# Side-chain substitutions in a nanobody against a bacterial ArsR-type protein

The target is a bacterial protein containing an ArsR-type helix-turn-helix domain. Its binding site is formed by helical segments near both ends of the chain and their adjoining loops. The binder is a 118-residue nanobody, numbered sequentially rather than by an antibody scheme.

Target sequence: MPRQPQSPEPDEIELGAVLSALADPHRRRVVRALVHDVDASERSCTSFGLDLSKSTRSHHFKVLREAGLVRQVDRGNRSGVTLRRQDLDARFPGLLALIGDEDGD

Starting nanobody: EVQLQESGGGLVQAGGSLRLSCAASGSIFSNSFLGWYRQAPGKQREVVAVISSRGSTLYVDSVKGRFTISRDNAKNTVYLQMNSLKPEDTAVYYCNVFFGKRPDPAEWGKGTLVTVSS

All structures and outcomes here are computed, with no experimental affinity measurement behind them.

In the starting model, the nanobody's CDR1 and CDR2 meet target Leu98, Asp101 and Glu102, with CDR2 also reaching Leu15 and Leu95. CDR3 lies against target Leu19, Leu22 and Arg28. In the framework, binder Val47 touches target Leu15, and binder Asp61 forms a salt bridge with target Arg91. Each mutant is made from, and compared with, the best design so far; substitutions always refer to the binder.

## 1. Ser52Lys + Leu58Gly

Ser52Lys + Leu58Gly has a marked predicted consequence for complex formation: a large loss. In CDR2, Ser52 originally rests on target Leu98, and Leu58 on target Leu15 and Leu95. The mutant cannot be placed reliably on the target. Glycine removes a hydrophobic side chain while lysine brings a long, charged one beside a leucine, so either could be responsible.

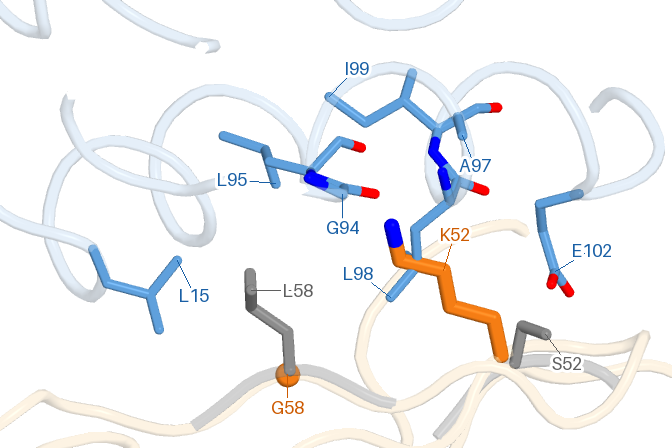
Ser52Lys + Leu58Gly overlaid on the earlier pose near target Leu15, Leu95 and Leu98, with old side chains gray, new ones orange and target residues blue. Here and below, any dashes link polar atoms that lie close in one sampled model; the text counts only contacts that most of the models share.

## 2. Ser53Ala + Phe99Lys

Computed for Ser53Ala + Phe99Lys: weaker binding. Ser53 in CDR2 makes a backbone hydrogen bond to target Glu102, and Phe99 in CDR3 lies against target Leu22 and Arg28. The mutant's pose is uncertain. Alanine could retain a backbone bond, so the likelier cause is lysine, which replaces an aromatic ring with a positive charge near an arginine.

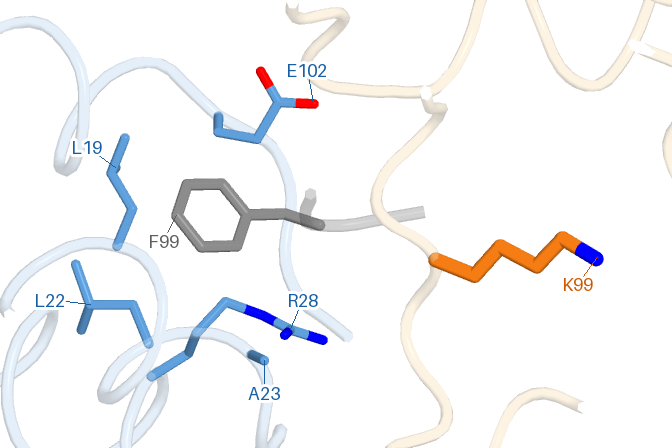
Phe99Lys overlaid on the earlier pose, beside target Leu22 and Arg28.

## 3. Ser32Gly + Phe98Trp

In silico, Ser32Gly + Phe98Trp should leave affinity about unchanged. Glycine gives up the marginal contact of CDR1 Ser32 with target Glu102. In CDR3, tryptophan keeps the phenylalanine's contact with target Leu19 and extends to Ala23. The larger ring is accommodated without evident benefit, and the starting design is retained.

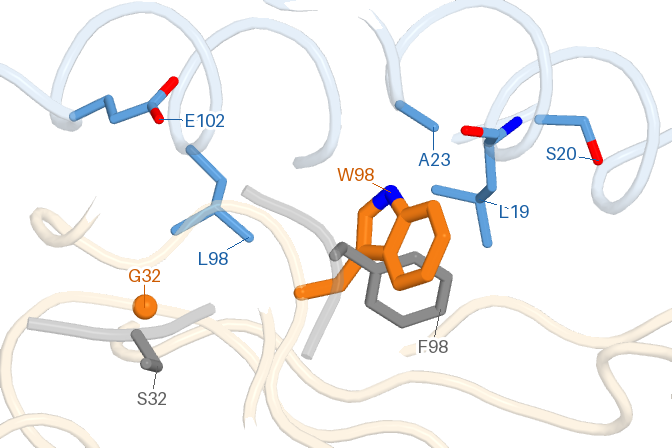
Ser32Gly + Phe98Trp with target Leu19, Ala23 and Glu102.

## 4. Ser52Thr + Arg54Ser

The Ser52Thr + Arg54Ser pair is predicted to compromise affinity. Beforehand, Ser52 touches target Leu98, and its CDR2 neighbour Arg54 lies against target Asp101; afterwards, no dependable pose emerges. Losing a positive charge beside this acidic stretch plausibly costs attraction, and threonine's extra methyl group may crowd position 52.

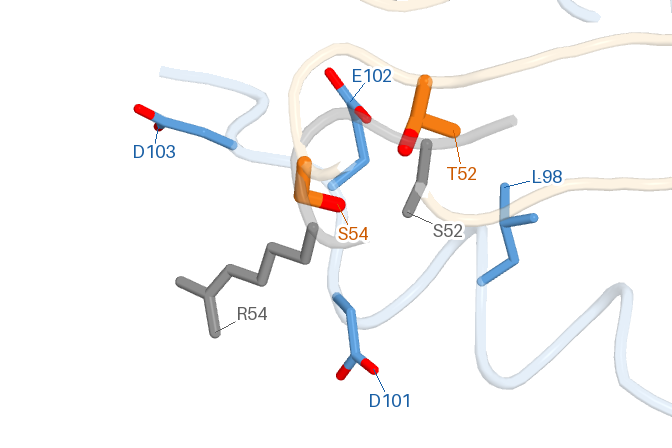
Ser52Thr + Arg54Ser near target Leu98, Asp101 and Glu102.

## 5. Val50Leu + Lys101His

For Val50Leu + Lys101His, the binding outlook is likely neutral. Val50 in CDR2 only grazes target Leu19 and Leu98, whereas the longer leucine settles against Leu19. Binder position 101, in CDR3, makes no lasting contact with either side chain. The added hydrophobic contact brings no clear advantage, and neither substitution is kept.

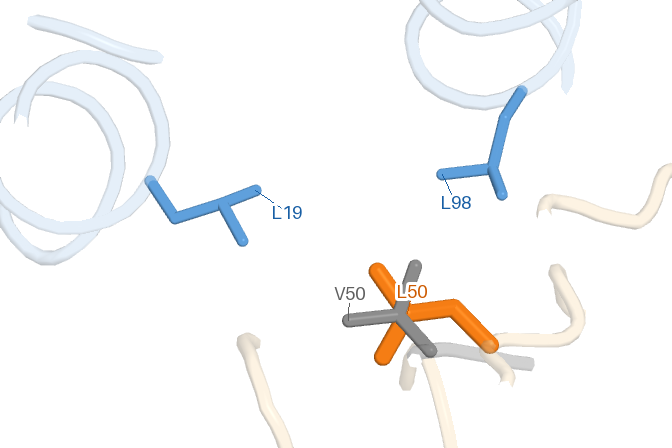
Val50Leu beside target Leu19 and Leu98.

## 6. Ser52Leu + Tyr59Lys

With Ser52Leu + Tyr59Lys, the predicted consequence for complex formation is a loss. Ser52 contacts target Leu98, while Tyr59 in CDR2 merely brushes target Leu15. The mutant has no well-defined pose. Leucine would suit a leucine neighbour chemically, which suggests that space is limiting at position 52, although the new lysine may also contribute.

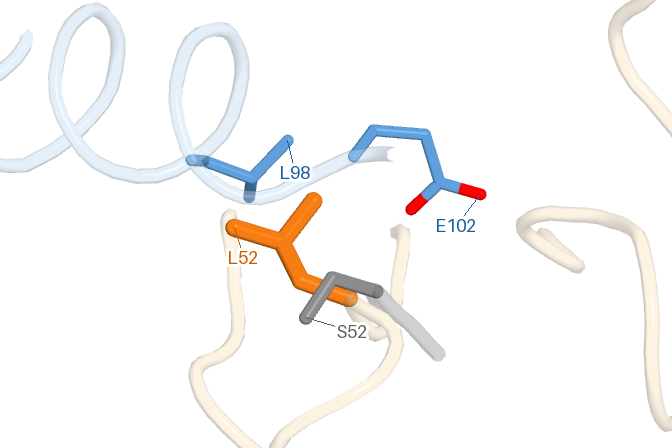
Ser52Leu overlaid on the earlier pose, near target Leu98 and Glu102.

## 7. Ser53Leu + Arg54Asn

Ser53Leu + Arg54Asn is computed to bind more weakly. The original residues provide the backbone hydrogen bond to target Glu102 and the contact with target Asp101, and the mutant's placement is too uncertain to follow either. A hydrophobic residue and a neutral amide probably complement these carboxylates less well than serine and arginine.

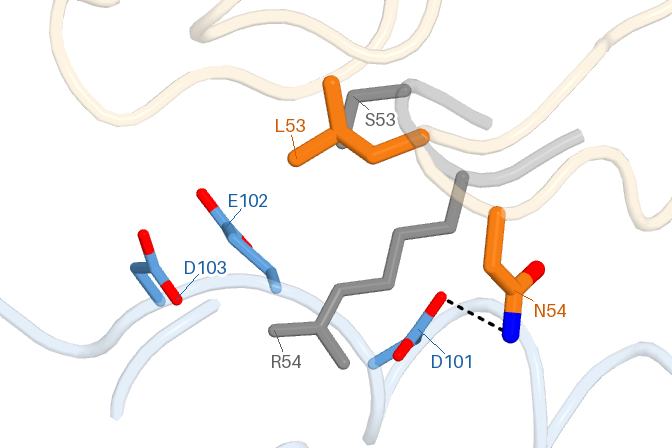
Ser53Leu + Arg54Asn facing target Asp101, Glu102 and Asp103.

## 8. Ser56Asn + Tyr59Glu

In silico, Ser56Asn + Tyr59Glu should make little difference to affinity. In CDR2, Ser56 rests on target Leu98, whereas asparagine hydrogen-bonds to target Asp101. Glu59 loses the tyrosine's faint contact with target Leu15, and binder Val47 gains one with target Gly16. A compact polar residue thus seems acceptable at position 56, but the starting design stays.

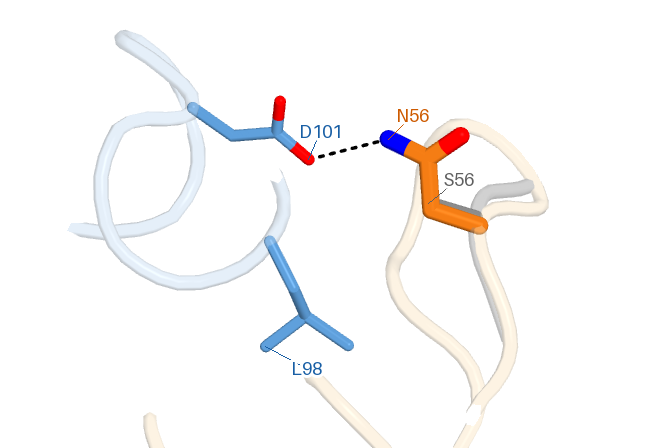
Ser56Asn with target Leu98 and Asp101.

## 9. Leu58Phe + Pro103Trp

The Leu58Phe + Pro103Trp pair is predicted to boost affinity. Phe58 keeps the leucine's contacts with target Leu15 and Leu95 and adds Phe92. In CDR3, Trp103 just reaches target Arg28, where proline had no steady contact. The pose shifts, bringing binder Val50 onto target Leu98 and letting Ser52 touch and hydrogen-bond to target Asp101. Fuller hydrophobic packing is a plausible explanation, though neither substitution is isolated. Both are carried forward in the new best design so far.

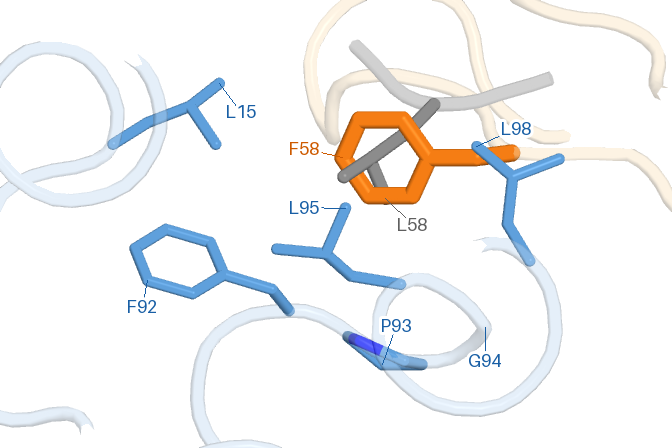
Leu58Phe among target Leu15, Phe92, Leu95 and Leu98.

## 10. Arg54Asn + Phe58Met

The binding outlook for Arg54Asn + Phe58Met is likely negative. Arg54 had contacted target Asp101, and Phe58 the cluster of target Leu15, Phe92 and Leu95; the mutant yields no trustworthy pose. Methionine is flexible but still hydrophobic, so suspicion falls more on the arginine's removal, shared with mutants 4 and 7.

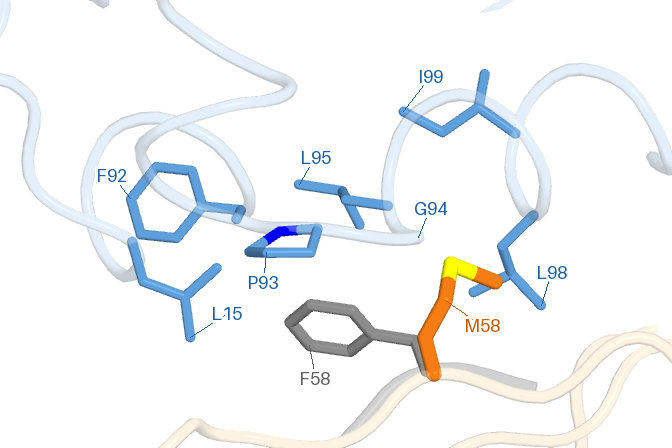
Phe58Met overlaid on the earlier pose, near target Leu15, Phe92 and Leu95.

## 11. Phe33Arg + Arg54His

For Phe33Arg + Arg54His, the modelled effect on complex formation is a large loss. Phe33 in CDR1 spans target Leu98, Asp101 and Glu102, with Arg54 also against Asp101. The mutant's position on the target is unresolved. An arginine at 33 might seem to suit the acids, but it sacrifices the ring covering target Leu98, while the shorter, mostly neutral histidine is probably a poor substitute at 54.

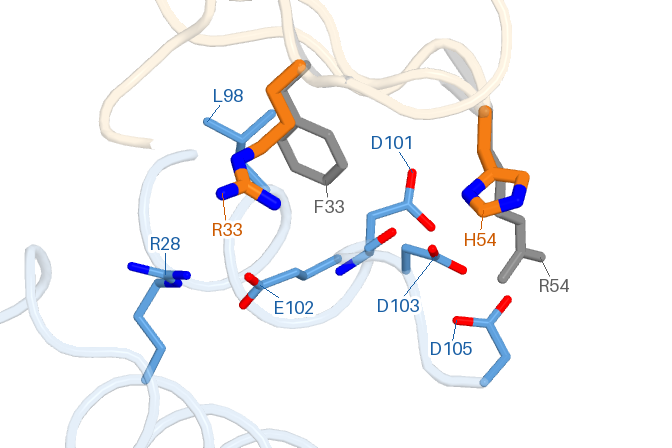
Phe33Arg + Arg54His overlaid on the earlier pose, near target Leu98, Asp101 and Glu102.

## 12. Val50Trp + Trp103Met

Computed for Val50Trp + Trp103Met: weaker binding. Trp50 keeps the valine's contact with target Leu98 and adds Leu19, while Met103 loses the light touch on target Arg28. These contacts do not readily explain the decline. The bulky ring may fit awkwardly at position 50, or Trp103 may matter more than its contact suggests.

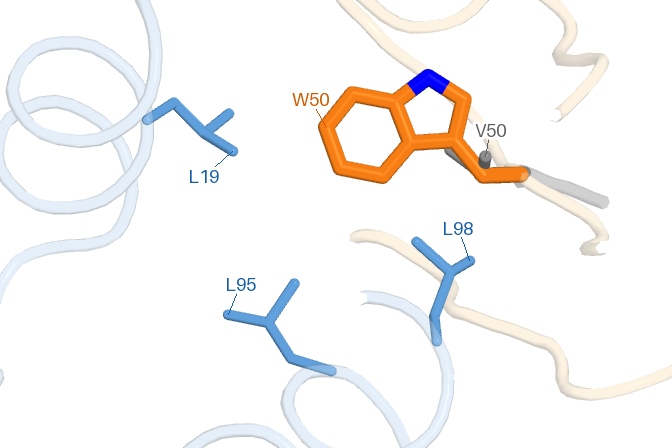
Val50Trp with target Leu19, Leu95 and Leu98.

## 13. Arg54Ala + Phe99Tyr

In silico, Arg54Ala + Phe99Tyr should lower affinity. Arg54 had lain against target Asp101, and binder Phe99 against target Leu22, Arg28 and Ile99. No reliable pose is found. Alanine again removes the positive charge, and tyrosine's hydroxyl may be unwelcome in a partly hydrophobic spot, but the two effects cannot be separated.

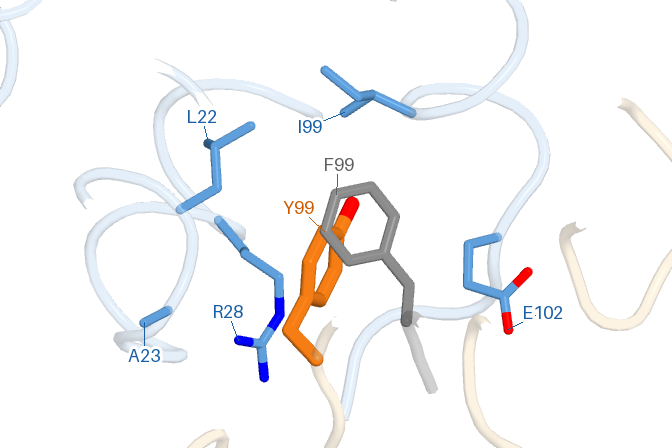
Phe99Tyr near target Leu22, Arg28 and Ile99.

## 14. Ser52Thr + Ser56Val

The Ser52Thr + Ser56Val pair is expected to compromise affinity. In the best design so far, both serines hydrogen-bond to target Asp101, and Ser56 also touches target Leu98. The mutant does not settle into a clear pose. Valine lacks the hydroxyl, and both replacements branch close to the backbone, which may obstruct the approach to the carboxylate.

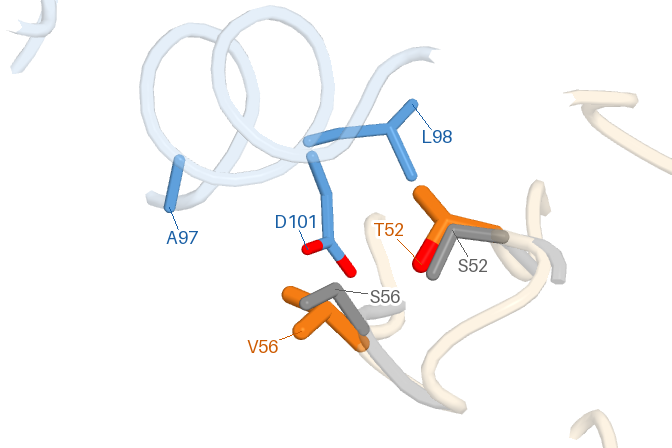
Ser52Thr + Ser56Val overlaid on the earlier pose, beside target Ala97, Leu98 and Asp101.

## 15. Thr57Val + Phe58Val

For Thr57Val + Phe58Val, the binding outlook is likely positive. CDR2 position 57 stays peripheral, skimming target Pro93 and Gly94 instead of Gly94 and Leu98. Val58, though smaller than phenylalanine, retains target Leu15, Phe92 and Leu95 and adds Gly94 and Leu98.

The pose shifts again. Binder Ser52, Ser56 and Val60 gain contacts with target Leu98, Ala97 and Leu15, respectively, while binder Phe98 leaves target Leu98. A compact hydrophobic residue may let CDR2 sit closer, though the credit belongs to the pair. This mutant becomes the best design so far.

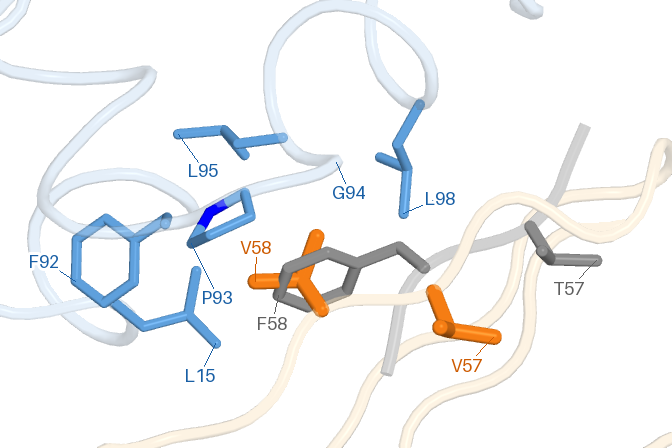
Thr57Val + Phe58Val with target Leu15, Phe92, Gly94, Leu95 and Leu98.

## 16. Ser52Asp + Arg102Thr

With Ser52Asp + Arg102Thr, the predicted consequence for complex formation is a large loss. Asp52 still touches target Leu98 but loses the serine's contact and hydrogen bond with target Asp101. In CDR3, Thr102 gives up a marginal contact with target Arg28. Binder Ser56 also loses target Ala97 and its bond to Asp101, and Val50 loses target Leu98. Repulsion between the two aspartates probably loosens this whole region.

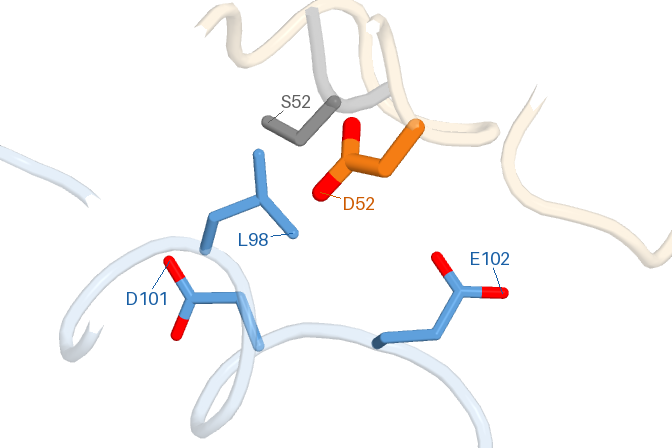
Ser52Asp near target Leu98, Asp101 and Glu102.

## 17. Ser56Tyr + Val58Phe

Ser56Tyr + Val58Phe is computed to bind far more weakly. Ser56 had touched target Ala97 and Leu98 while bonding to Asp101, and Val58 had nestled in the hydrophobic patch around target Leu95. The mutant has no credible pose. Phenylalanine at 58 was accommodated in mutant 9, so the likelier problem is the bulky tyrosine, or two rings together on a closely seated loop.

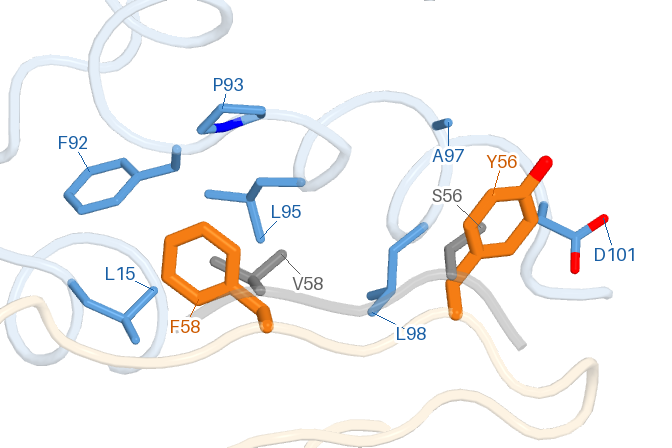
Ser56Tyr + Val58Phe near target Leu15, Phe92, Leu95, Leu98 and Asp101.

## 18. Phe98Val + Ala106Gly

In silico, Phe98Val + Ala106Gly should raise affinity. Binder Phe98 has no steady target contact by this stage, whereas valine rests on target Leu19. Position 106, also in CDR3, makes no lasting contact before or after. Valine may fit the shifted pose better, and glycine may relax the loop, but their shares are unknown. Both substitutions are kept.

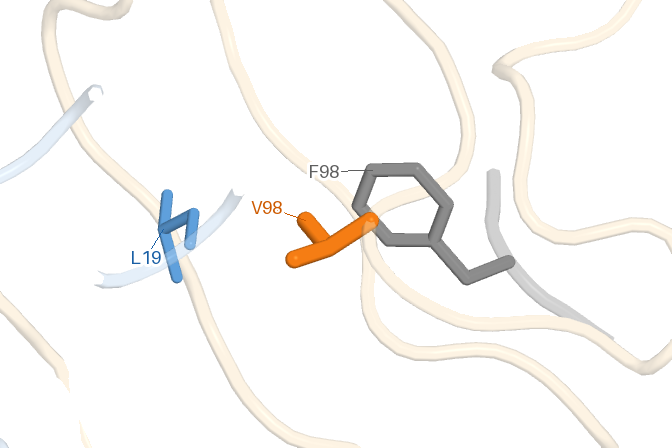
Phe98Val beside target Leu19, with the earlier binder overlaid on the new pose.

## What the target wants from a binder

Mutant 18 is the best design overall, with a confidently modelled interface and far better predicted binding than the start. It carries Thr57Val + Leu58Val + Phe98Val + Pro103Trp + Ala106Gly.

Final nanobody: EVQLQESGGGLVQAGGSLRLSCAASGSIFSNSFLGWYRQAPGKQREVVAVISSRGSVVYVDSVKGRFTISRDNAKNTVYLQMNSLKPEDTAVYYCNVVFGKRWDPGEWGKGTLVTVSS

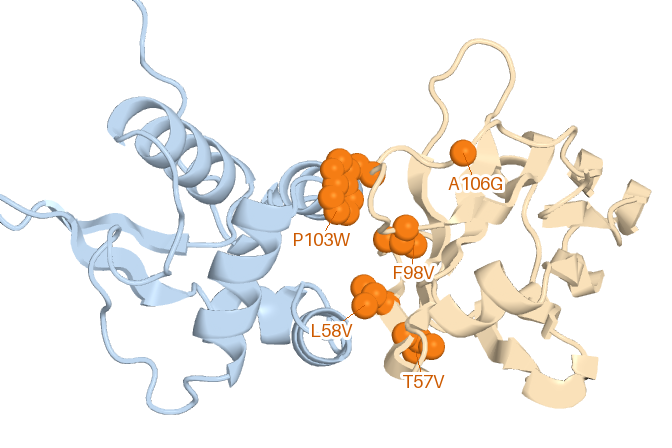
The whole final complex, with the target pale blue, the binder pale orange and side chains that differ from the start as orange spheres.

The predictions favor hydrophobic coverage of the target's leucine-rich surface. Binder Val58 sits among target Leu15, Phe92, Gly94, Leu95 and Leu98, supported by binder Val47, Val50 and Val60, while binder Val98 covers target Leu19. Compact side chains suffice here, and extra contacts from larger ones do not reliably help. Phenylalanine is favored at binder position 33, over target Leu98, Asp101 and Glu102, and at 99, against target Leu19, Leu22, Arg28 and Leu98.

At the acidic edge, the predictions favor small hydrogen-bond donors and a positive charge: binder Ser52 and Ser56 bond to target Asp101, with Arg54 alongside. Every mutant replacing Ser52 or Arg54 fares worse, whereas asparagine is tolerated at 56 in the starting pose. In the framework, binder Asp61 keeps its salt bridge to target Arg91, and Lys64 bonds to that residue's backbone despite their like charges; neither position is varied.

Because all substitutions come in pairs, preferences at single positions remain inferences. With that limit, the predictions argue against added bulk or charge at binder position 52, branched hydrophobic or aromatic residues at 56, removing the side chain at 58, charges in place of the rings at 33 and 99, and giving up the arginine at 54.